# Design review: a minibinder against a hemerythrin-like metal-binding protein

The starting design is a helical minibinder of 63 residues that lays its third helix against a hemerythrin-like metal-binding protein. All structures and binding outcomes described here come from computation, and none has been measured.

Target sequence: MAAFQWKDEYNLNIEEIDKQHRKLMEIGKKAYDIAVIDDGYDRYDEIMTILDELLEYTKYHFEYEENMLKQYNYEHIHNQEEEHAFYVYKIKQVASREDIDENQRKVVLEIIDFLSKWISEHIMGADKEYAVFLKKLKVA

Starting binder sequence: MTEADYEKMTLPQLERALERVEDGDQEDMIEKVIARKKRNREEQRLAVEMGISLPAYRRLANQ

Co-folded model of the target and the binder:
Amino acid sequence: MAAFQWKDEYNLNIEEIDKQHRKLMEIGKKAYDIAVIDDGYDRYDEIMTILDELLEYTKYHFEYEENMLKQYNYEHIHNQEEEHAFYVYKIKQVASREDIDENQRKVVLEIIDFLSKWISEHIMGADKEYAVFLKKLKVA
Amino acid sequence: MTEADYEKMTLPQLERALERVEDGDQEDMIEKVIARKKRNREEQRLAVEMGISLPAYRRLANQ
């Protein structure tokens, strides 16, 4: 399956968050689309440019979420912050892969697949959890 | 082969081409491209570690 593919189940039904999650997936999909090209050319610089964009948008999105959750005194904010820090760290580690030039396409696809699976699981786990919390506040 | 042709090649491809090259001008060109690609990879690594884009890193480094 293609990495960073949007699925309707990712919707939290919080308009701004859903918009930002779609944008994050869109940027990751651009990296995937370049990474799957199998023409034997060096695509390192193109891929790293997109991964820089992904890192910047991810930091923006995570700061937005954290500020929102702190405003509402979300009790599991520490778990959210820990998962966010881990993902930022993993994106940064892409540039440190020593084996990338040995088999660029394979290494890059492994990295993109990991980043895609991890963020999808984060959305379906931790983000779904805080969405329940925020909706209860609106009812309460 | 032109410099642009070599720029499309991966580092392993360039290193293999360097082992086989007999023309001195082509050899110089391959070495130049290898050096530039290695420099770019190192700069990208440093930029990511600093949390900035590669263009931003290069602006700081060229002050």

Along binder helix 3, K37 forms a salt bridge with target D42, and R41 pairs with both target D42 and D101. Binder Q44 lies against target Y44 and M48, while binder R45 and V48 cover a patch formed by target K92, A95 and S96. Nearer its N-terminus, the binder uses K8, T10 and Q13 to meet the target loop from G40 to D42, and rests L11 and P12 on target D101.

## Helix 3 and its neighbors

The first variant is Q44H. The original glutamine sits on target Y44 and M48 and hydrogen bonds to target D52. Predicted affinity rises, and this design becomes the incumbent, the best so far and the base for further mutations. Histidine keeps the packing but gives up the bond to target D52, and binder Q13 loses its bond to the target G40 backbone. A flat ring may fit this surface well enough to outweigh those losses.

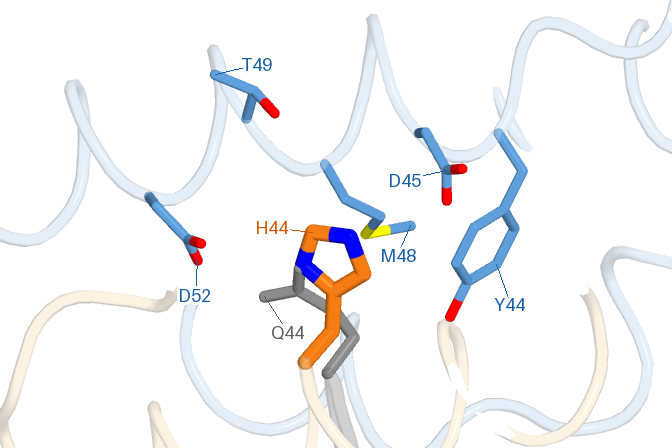
Q44H is shown with the old side chain in gray, the new one in orange, and target residues including Y44, M48 and D52 in blue. Dashes in these pictures mark polar contacts in a single prediction; only those that persist from model to model count as bonds in the text.

E7R and V48N are tried together. Binder E7 only grazes target D42, while V48 rests on target K92 and A95. The score is essentially unchanged, so the incumbent stays. R7 finds no lasting partner, and N48 keeps the valine's contacts while adding a hydrogen bond to the target K92 backbone. That bond may merely repay the cost of taking an amide out of water.

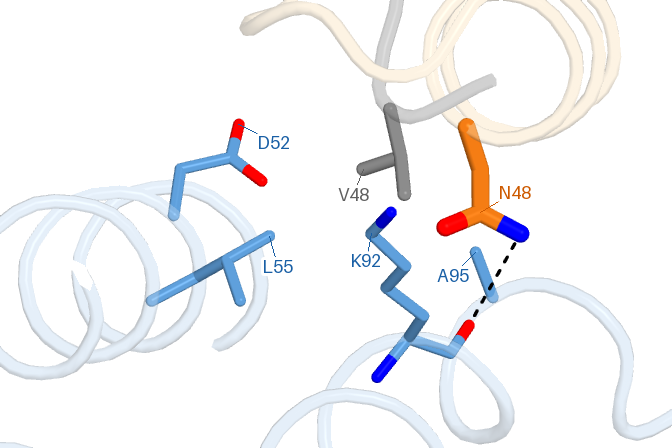
V48N is shown beside target D52, L55, K92 and A95.

The next variant combines P12A with R41I. The proline lies on target D101, and the arginine bridges target D42 and D101 while leaning on target Y44. The calculation strongly disfavors the pair and yields no reliable placement of the binder. Removing a positive charge from between acidic side chains is a plausible cause, although losing the proline may also matter.

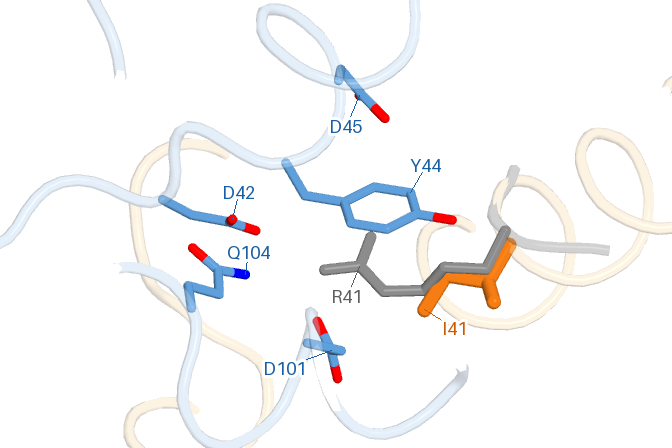
R41I is shown with target D42, Y44, D45 and D101.

V48I enlarges the side chain on target K92 and A95, and its companion S53N alters a loop residue with no stable target contact. This variant is superior by the score, and both mutations are carried forward. I48 touches the same residues as the valine, while N53 brushes target D52 and E56. Extra nonpolar surface at position 48 could explain the gain, but the two effects are not separated.

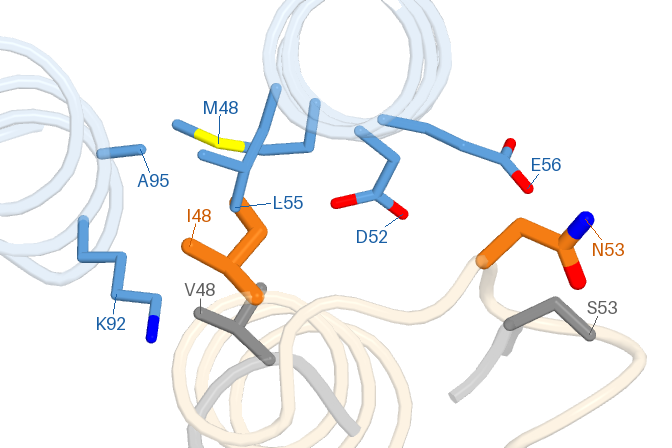
V48I and S53N are shown with target residues including D52, E56, K92 and A95.

Q13S and K37N shorten two binder side chains: Q13, now in marginal contact with target G40, and K37, which pairs with target D42. Predicted affinity falls sharply. Neither replacement holds a contact with the target. Since the glutamine was contributing little, the lost salt bridge is the likelier cause.

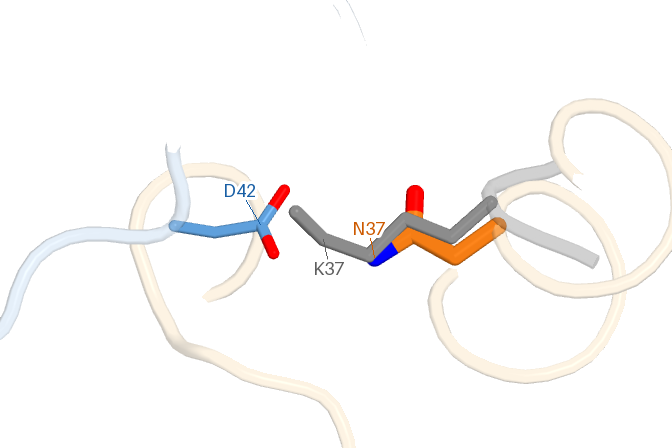
K37N is shown opposite target D42.

H44I replaces the ring lying on target Y44 and M48 with a branched aliphatic group. The result is far inferior by the score. I44 contacts target D45 and M48 but leaves the tyrosine. The backbones of binder G51, I52 and L54 gain hydrogen bonds to target K59, E56 and D52, respectively, while binder L11 leaves target D101 and binder R45 leaves target S96. The binder seems to shift, and the new bonds apparently cannot offset the lost packing and a nonpolar group pressed against an aspartate.

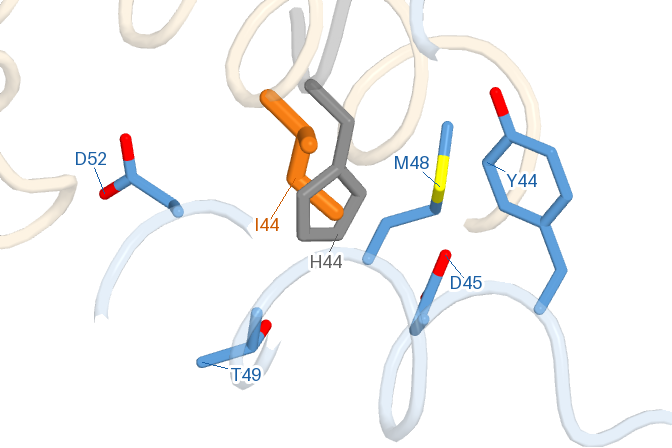
H44I is shown among target Y44, D45, M48 and D52.

R41H comes paired with N53P. Binder R41 has its salt bridges to target D42 and D101 and its contact with target Y44, whereas N53 only skims target D52 and E56. The calculation favors the variant, which becomes the incumbent. H41 lies against target Y44 and D101 and hydrogen bonds to the latter, and P53 lightly touches target D52.

Several neighbors adjust. Binder R45 forms a salt bridge with target D101, binder P12 reaches target E102, and binder I48 trades target K92 for L51. A compact histidine may allow closer seating, and proline may stiffen the loop, but neither can be credited alone.

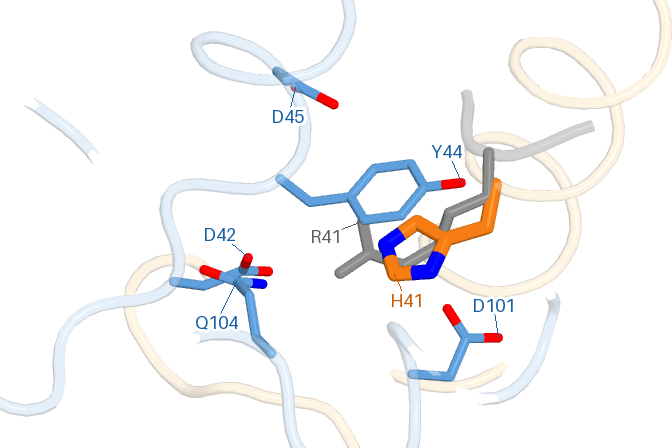
R41H is shown near target D42, Y44 and D101.

## The flanks of helix 3, its histidines and the following loop

K37V and E49Y act on opposite sides of the helix 3 contact, where K37 pairs with target D42 and E49 rests on target S96. Predicted affinity drops steeply. V37 has no steady partner, and Y49 makes only glancing contact with target K92 and S96. The missing salt bridge is again a reasonable suspect, with the tyrosine offering little in return.

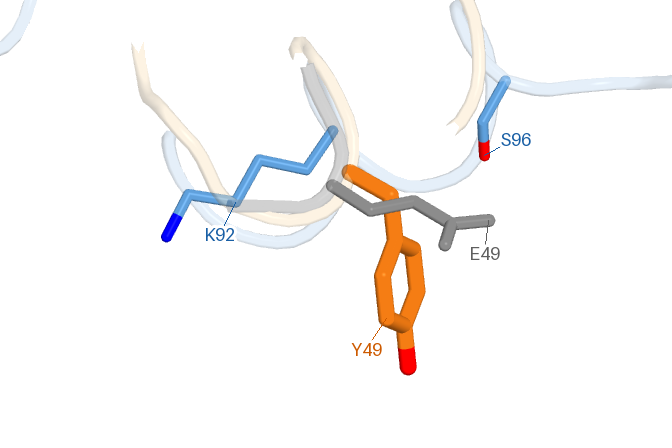
E49Y is shown beside target K92 and S96.

H44F exchanges one ring for another. In the incumbent, the histidine lies on target Y44 and M48 and now also hydrogen bonds to target D45. The variant is heavily disfavored by the calculation. F44 touches these same residues but cannot make the bond. Binder H41 loses its packing on target D101, binder R45 loses its salt bridge there, and binder I48 moves from target L51 back to K92. The site appears to need histidine's polarity or smaller size as well as a ring.

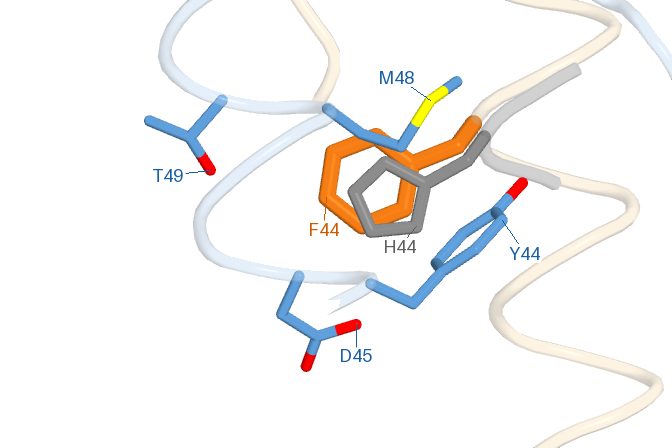
H44F is shown against target Y44, D45, M48 and T49.

P53V changes a loop residue that scarcely reaches target D52. By the score, it is much inferior to the incumbent. Valine gains contact with target E56, but binder I48 slips off target L51 and S96 and onto K92. This suggests that proline works indirectly, its restricted backbone helping to position the end of helix 3.

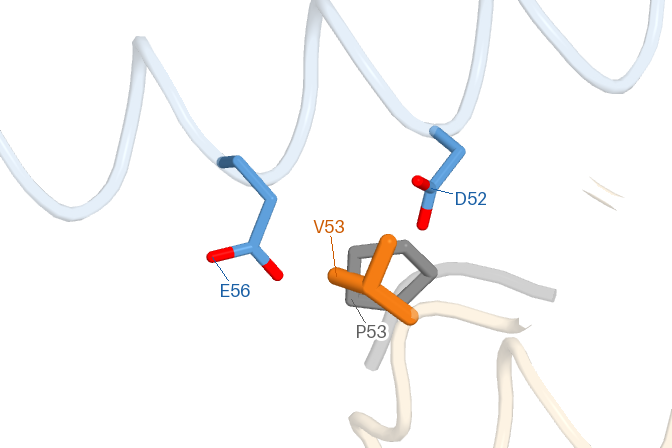
P53V is shown near target D52 and E56.

H41I and H44R replace both histidines. Binder H41 contacts target Y44 and bonds to target D101, while H44 contacts target Y44 and M48 and bonds to target D45. Predicted affinity falls a long way, and the model cannot settle on a bound arrangement. Losing both polar rings probably undermines the center of the interface, though there are no trustworthy new contacts to confirm it.

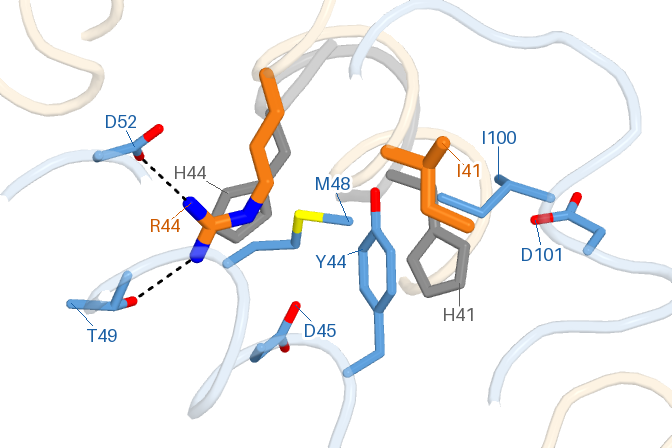
H41I and H44R are shown with target residues including Y44, D45, M48 and D101.

Another variant joins K37V to H41N, changing the lysine paired with target D42 and the histidine on target Y44 and D101. It is strongly disfavored by the calculation, again without a dependable pose. Weakening the hold on both aspartates at once may be responsible, and the asparagine's own effect remains unknown.

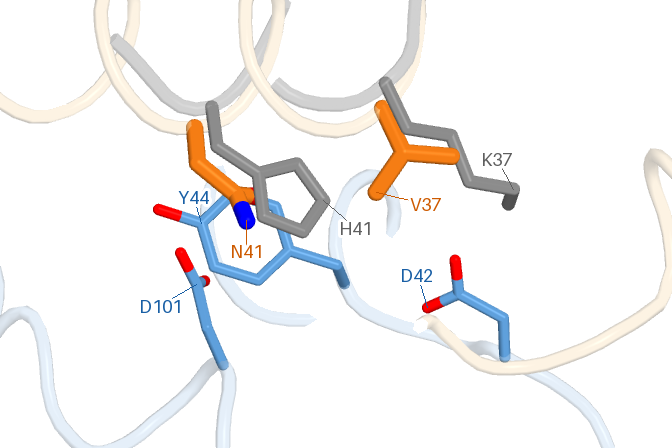
H41N and K37V are laid onto the earlier design's pose, beside target D42, Y44 and D101.

E49H and P53Y put rings in place of the glutamate on target S96 and the proline at the edge of target D52. The pair proves far inferior by the score. H49 makes no persistent contact, and Y53 only grazes target D52. Binder I48 again leaves target L51 and S96 for K92, and the binder G51 backbone loses its hydrogen bond to target K59. The resemblance to P53V points toward the loss of proline, without clearing E49H.

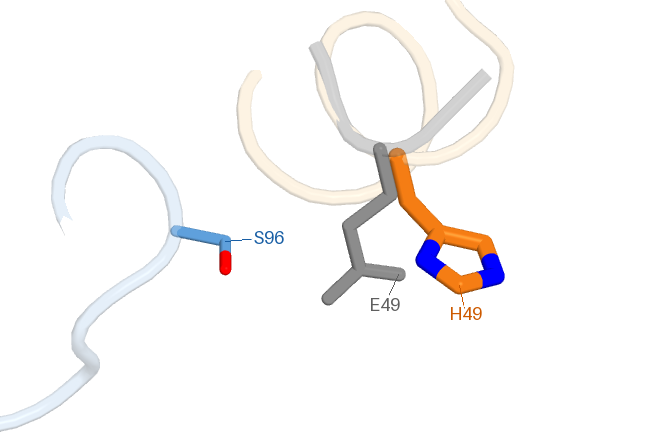
E49H is shown next to target S96.

## Around the target's acidic loop

H41R and E49R introduce arginines where H41 meets target Y44 and D101 and E49 meets target S96. Predicted affinity holds about level, and the incumbent is retained. R41 regains its salt bridges to target D42 and D101, while R49 hydrogen bonds to target S96 and pairs with target E98. However, binder P12 leaves target E102, H44 loses its bond to target D45, and R45 loses its bridge to target D101. The gains and losses seem to cancel.

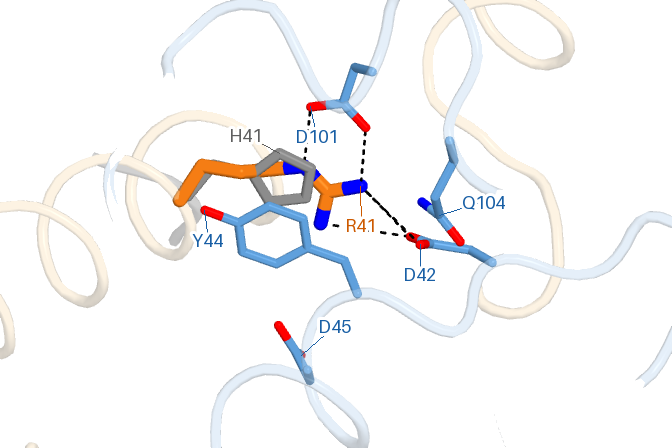
H41R is shown among target D42, Y44, D45 and D101.

E7L removes a negative charge from binder helix 1, at a position in faint contact with target D42. The calculation has no real preference, so the mutation is not kept. Leucine makes the same faint contact, consistent with a peripheral position where side-chain chemistry matters little.

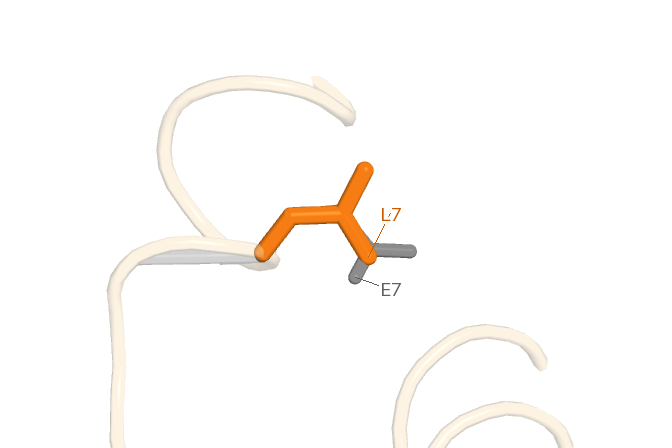
E7L is shown with no target residue close enough to be drawn.

## The patch around target L51 and A95

I48H is tested with L54V. Binder I48 nestles among target M48, L51, A95 and S96, whereas L54, in helix 4, has no regular target contact. Predicted affinity falls markedly. H48 rests on target K92 and A95 and hydrogen bonds to target S96 and the K92 backbone, but it misses target M48 and L51. Binder H44 and G51 lose their bonds to target D45 and K59, and binder E49 leaves target S96. Polar bonds appear to be a poor substitute for nonpolar packing here, although L54V may contribute.

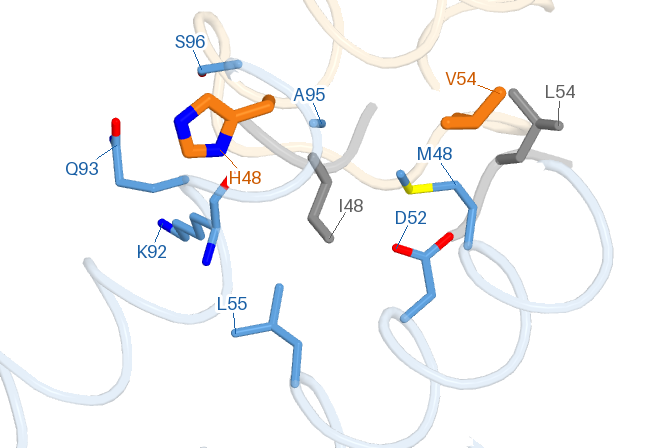
I48H and L54V are shown with target residues including M48, K92, A95 and S96.

H41R and I48V restore two starting residues, replacing the histidine on target Y44 and D101 and the isoleucine on target M48, L51, A95 and S96. The calculation disfavors this by a wide margin. R41 recovers its salt bridges, but V48 reaches only target K92 and A95. Binder P12 and R45 lose contact with target E102 and E98, respectively, and H44 loses its bond to target D45. Because H41R is tolerated alongside E49R, the shorter valine is the likelier cause, unless E49R was masking a cost.

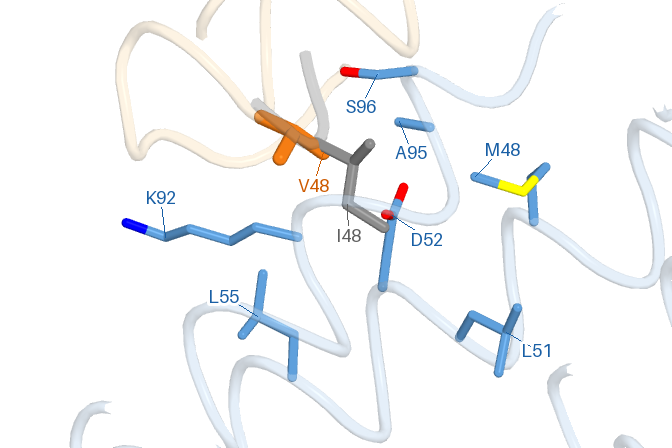
I48V is shown facing target M48, L51, K92, A95 and S96.

I48Q alone puts an amide where isoleucine meets target M48, L51, A95 and S96. It is greatly inferior by the score. Q48 lies on target K92 and A95 and bonds to the A95 backbone, and the binder L54 backbone gains a bond to target D52. Binder H41, R45 and E49 lose their packing on target D101, E98 and S96, respectively. This is the cleanest evidence for isoleucine, probably because it reaches the nonpolar target M48 and L51.

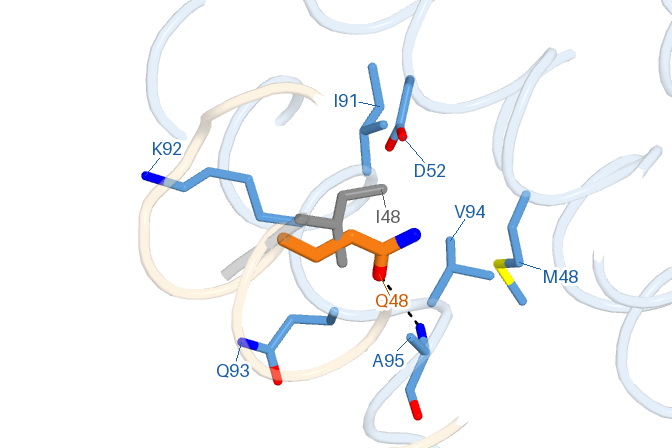
I48Q is shown with target residues including M48, K92 and A95.

## The interface as a whole

The best design overall is the incumbent established by R41H and N53P. It differs from the start by R41H, Q44H, V48I and S53P, has a far higher predicted affinity, and forms a confidently modelled interface.

Final binder sequence: MTEADYEKMTLPQLERALERVEDGDQEDMIEKVIARKKRNHEEHRLAIEMGIPLPAYRRLANQ

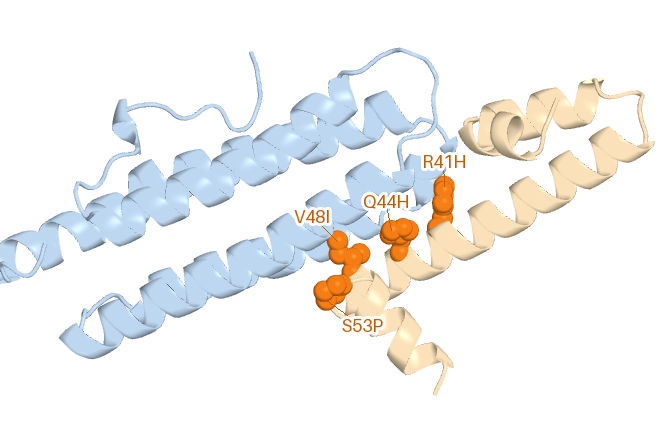
The final complex is shown with the target in pale blue, the binder in pale orange, and the side chains that differ from the start as orange spheres.

The predictions favor a helix whose contact face runs from a positive charge, through polar rings, to a hydrophobic side chain. At binder position 37 they favor lysine reaching target D42, though it is only ever changed alongside another residue. Position 41 suits histidine against target Y44 and D101, with arginine comparable when E49R accompanies it. Position 44 suits histidine, which both covers target Y44 and M48 and bonds to target D45. Position 48 suits isoleucine, reaching target M48 and L51, and proline at 53 appears to help hold it there. Binder position 7 tolerates the changes tried.

The calculations argue against short replacements for binder K37, wholly nonpolar side chains at 44, polar or smaller replacements for I48, and removal of P53. Isoleucine and asparagine at 41 are also suspect, since each appears in a double mutant with no reliable pose. Added hydrogen bonds and salt bridges bring no predicted gain when the surrounding contacts of helix 3 are lost in exchange.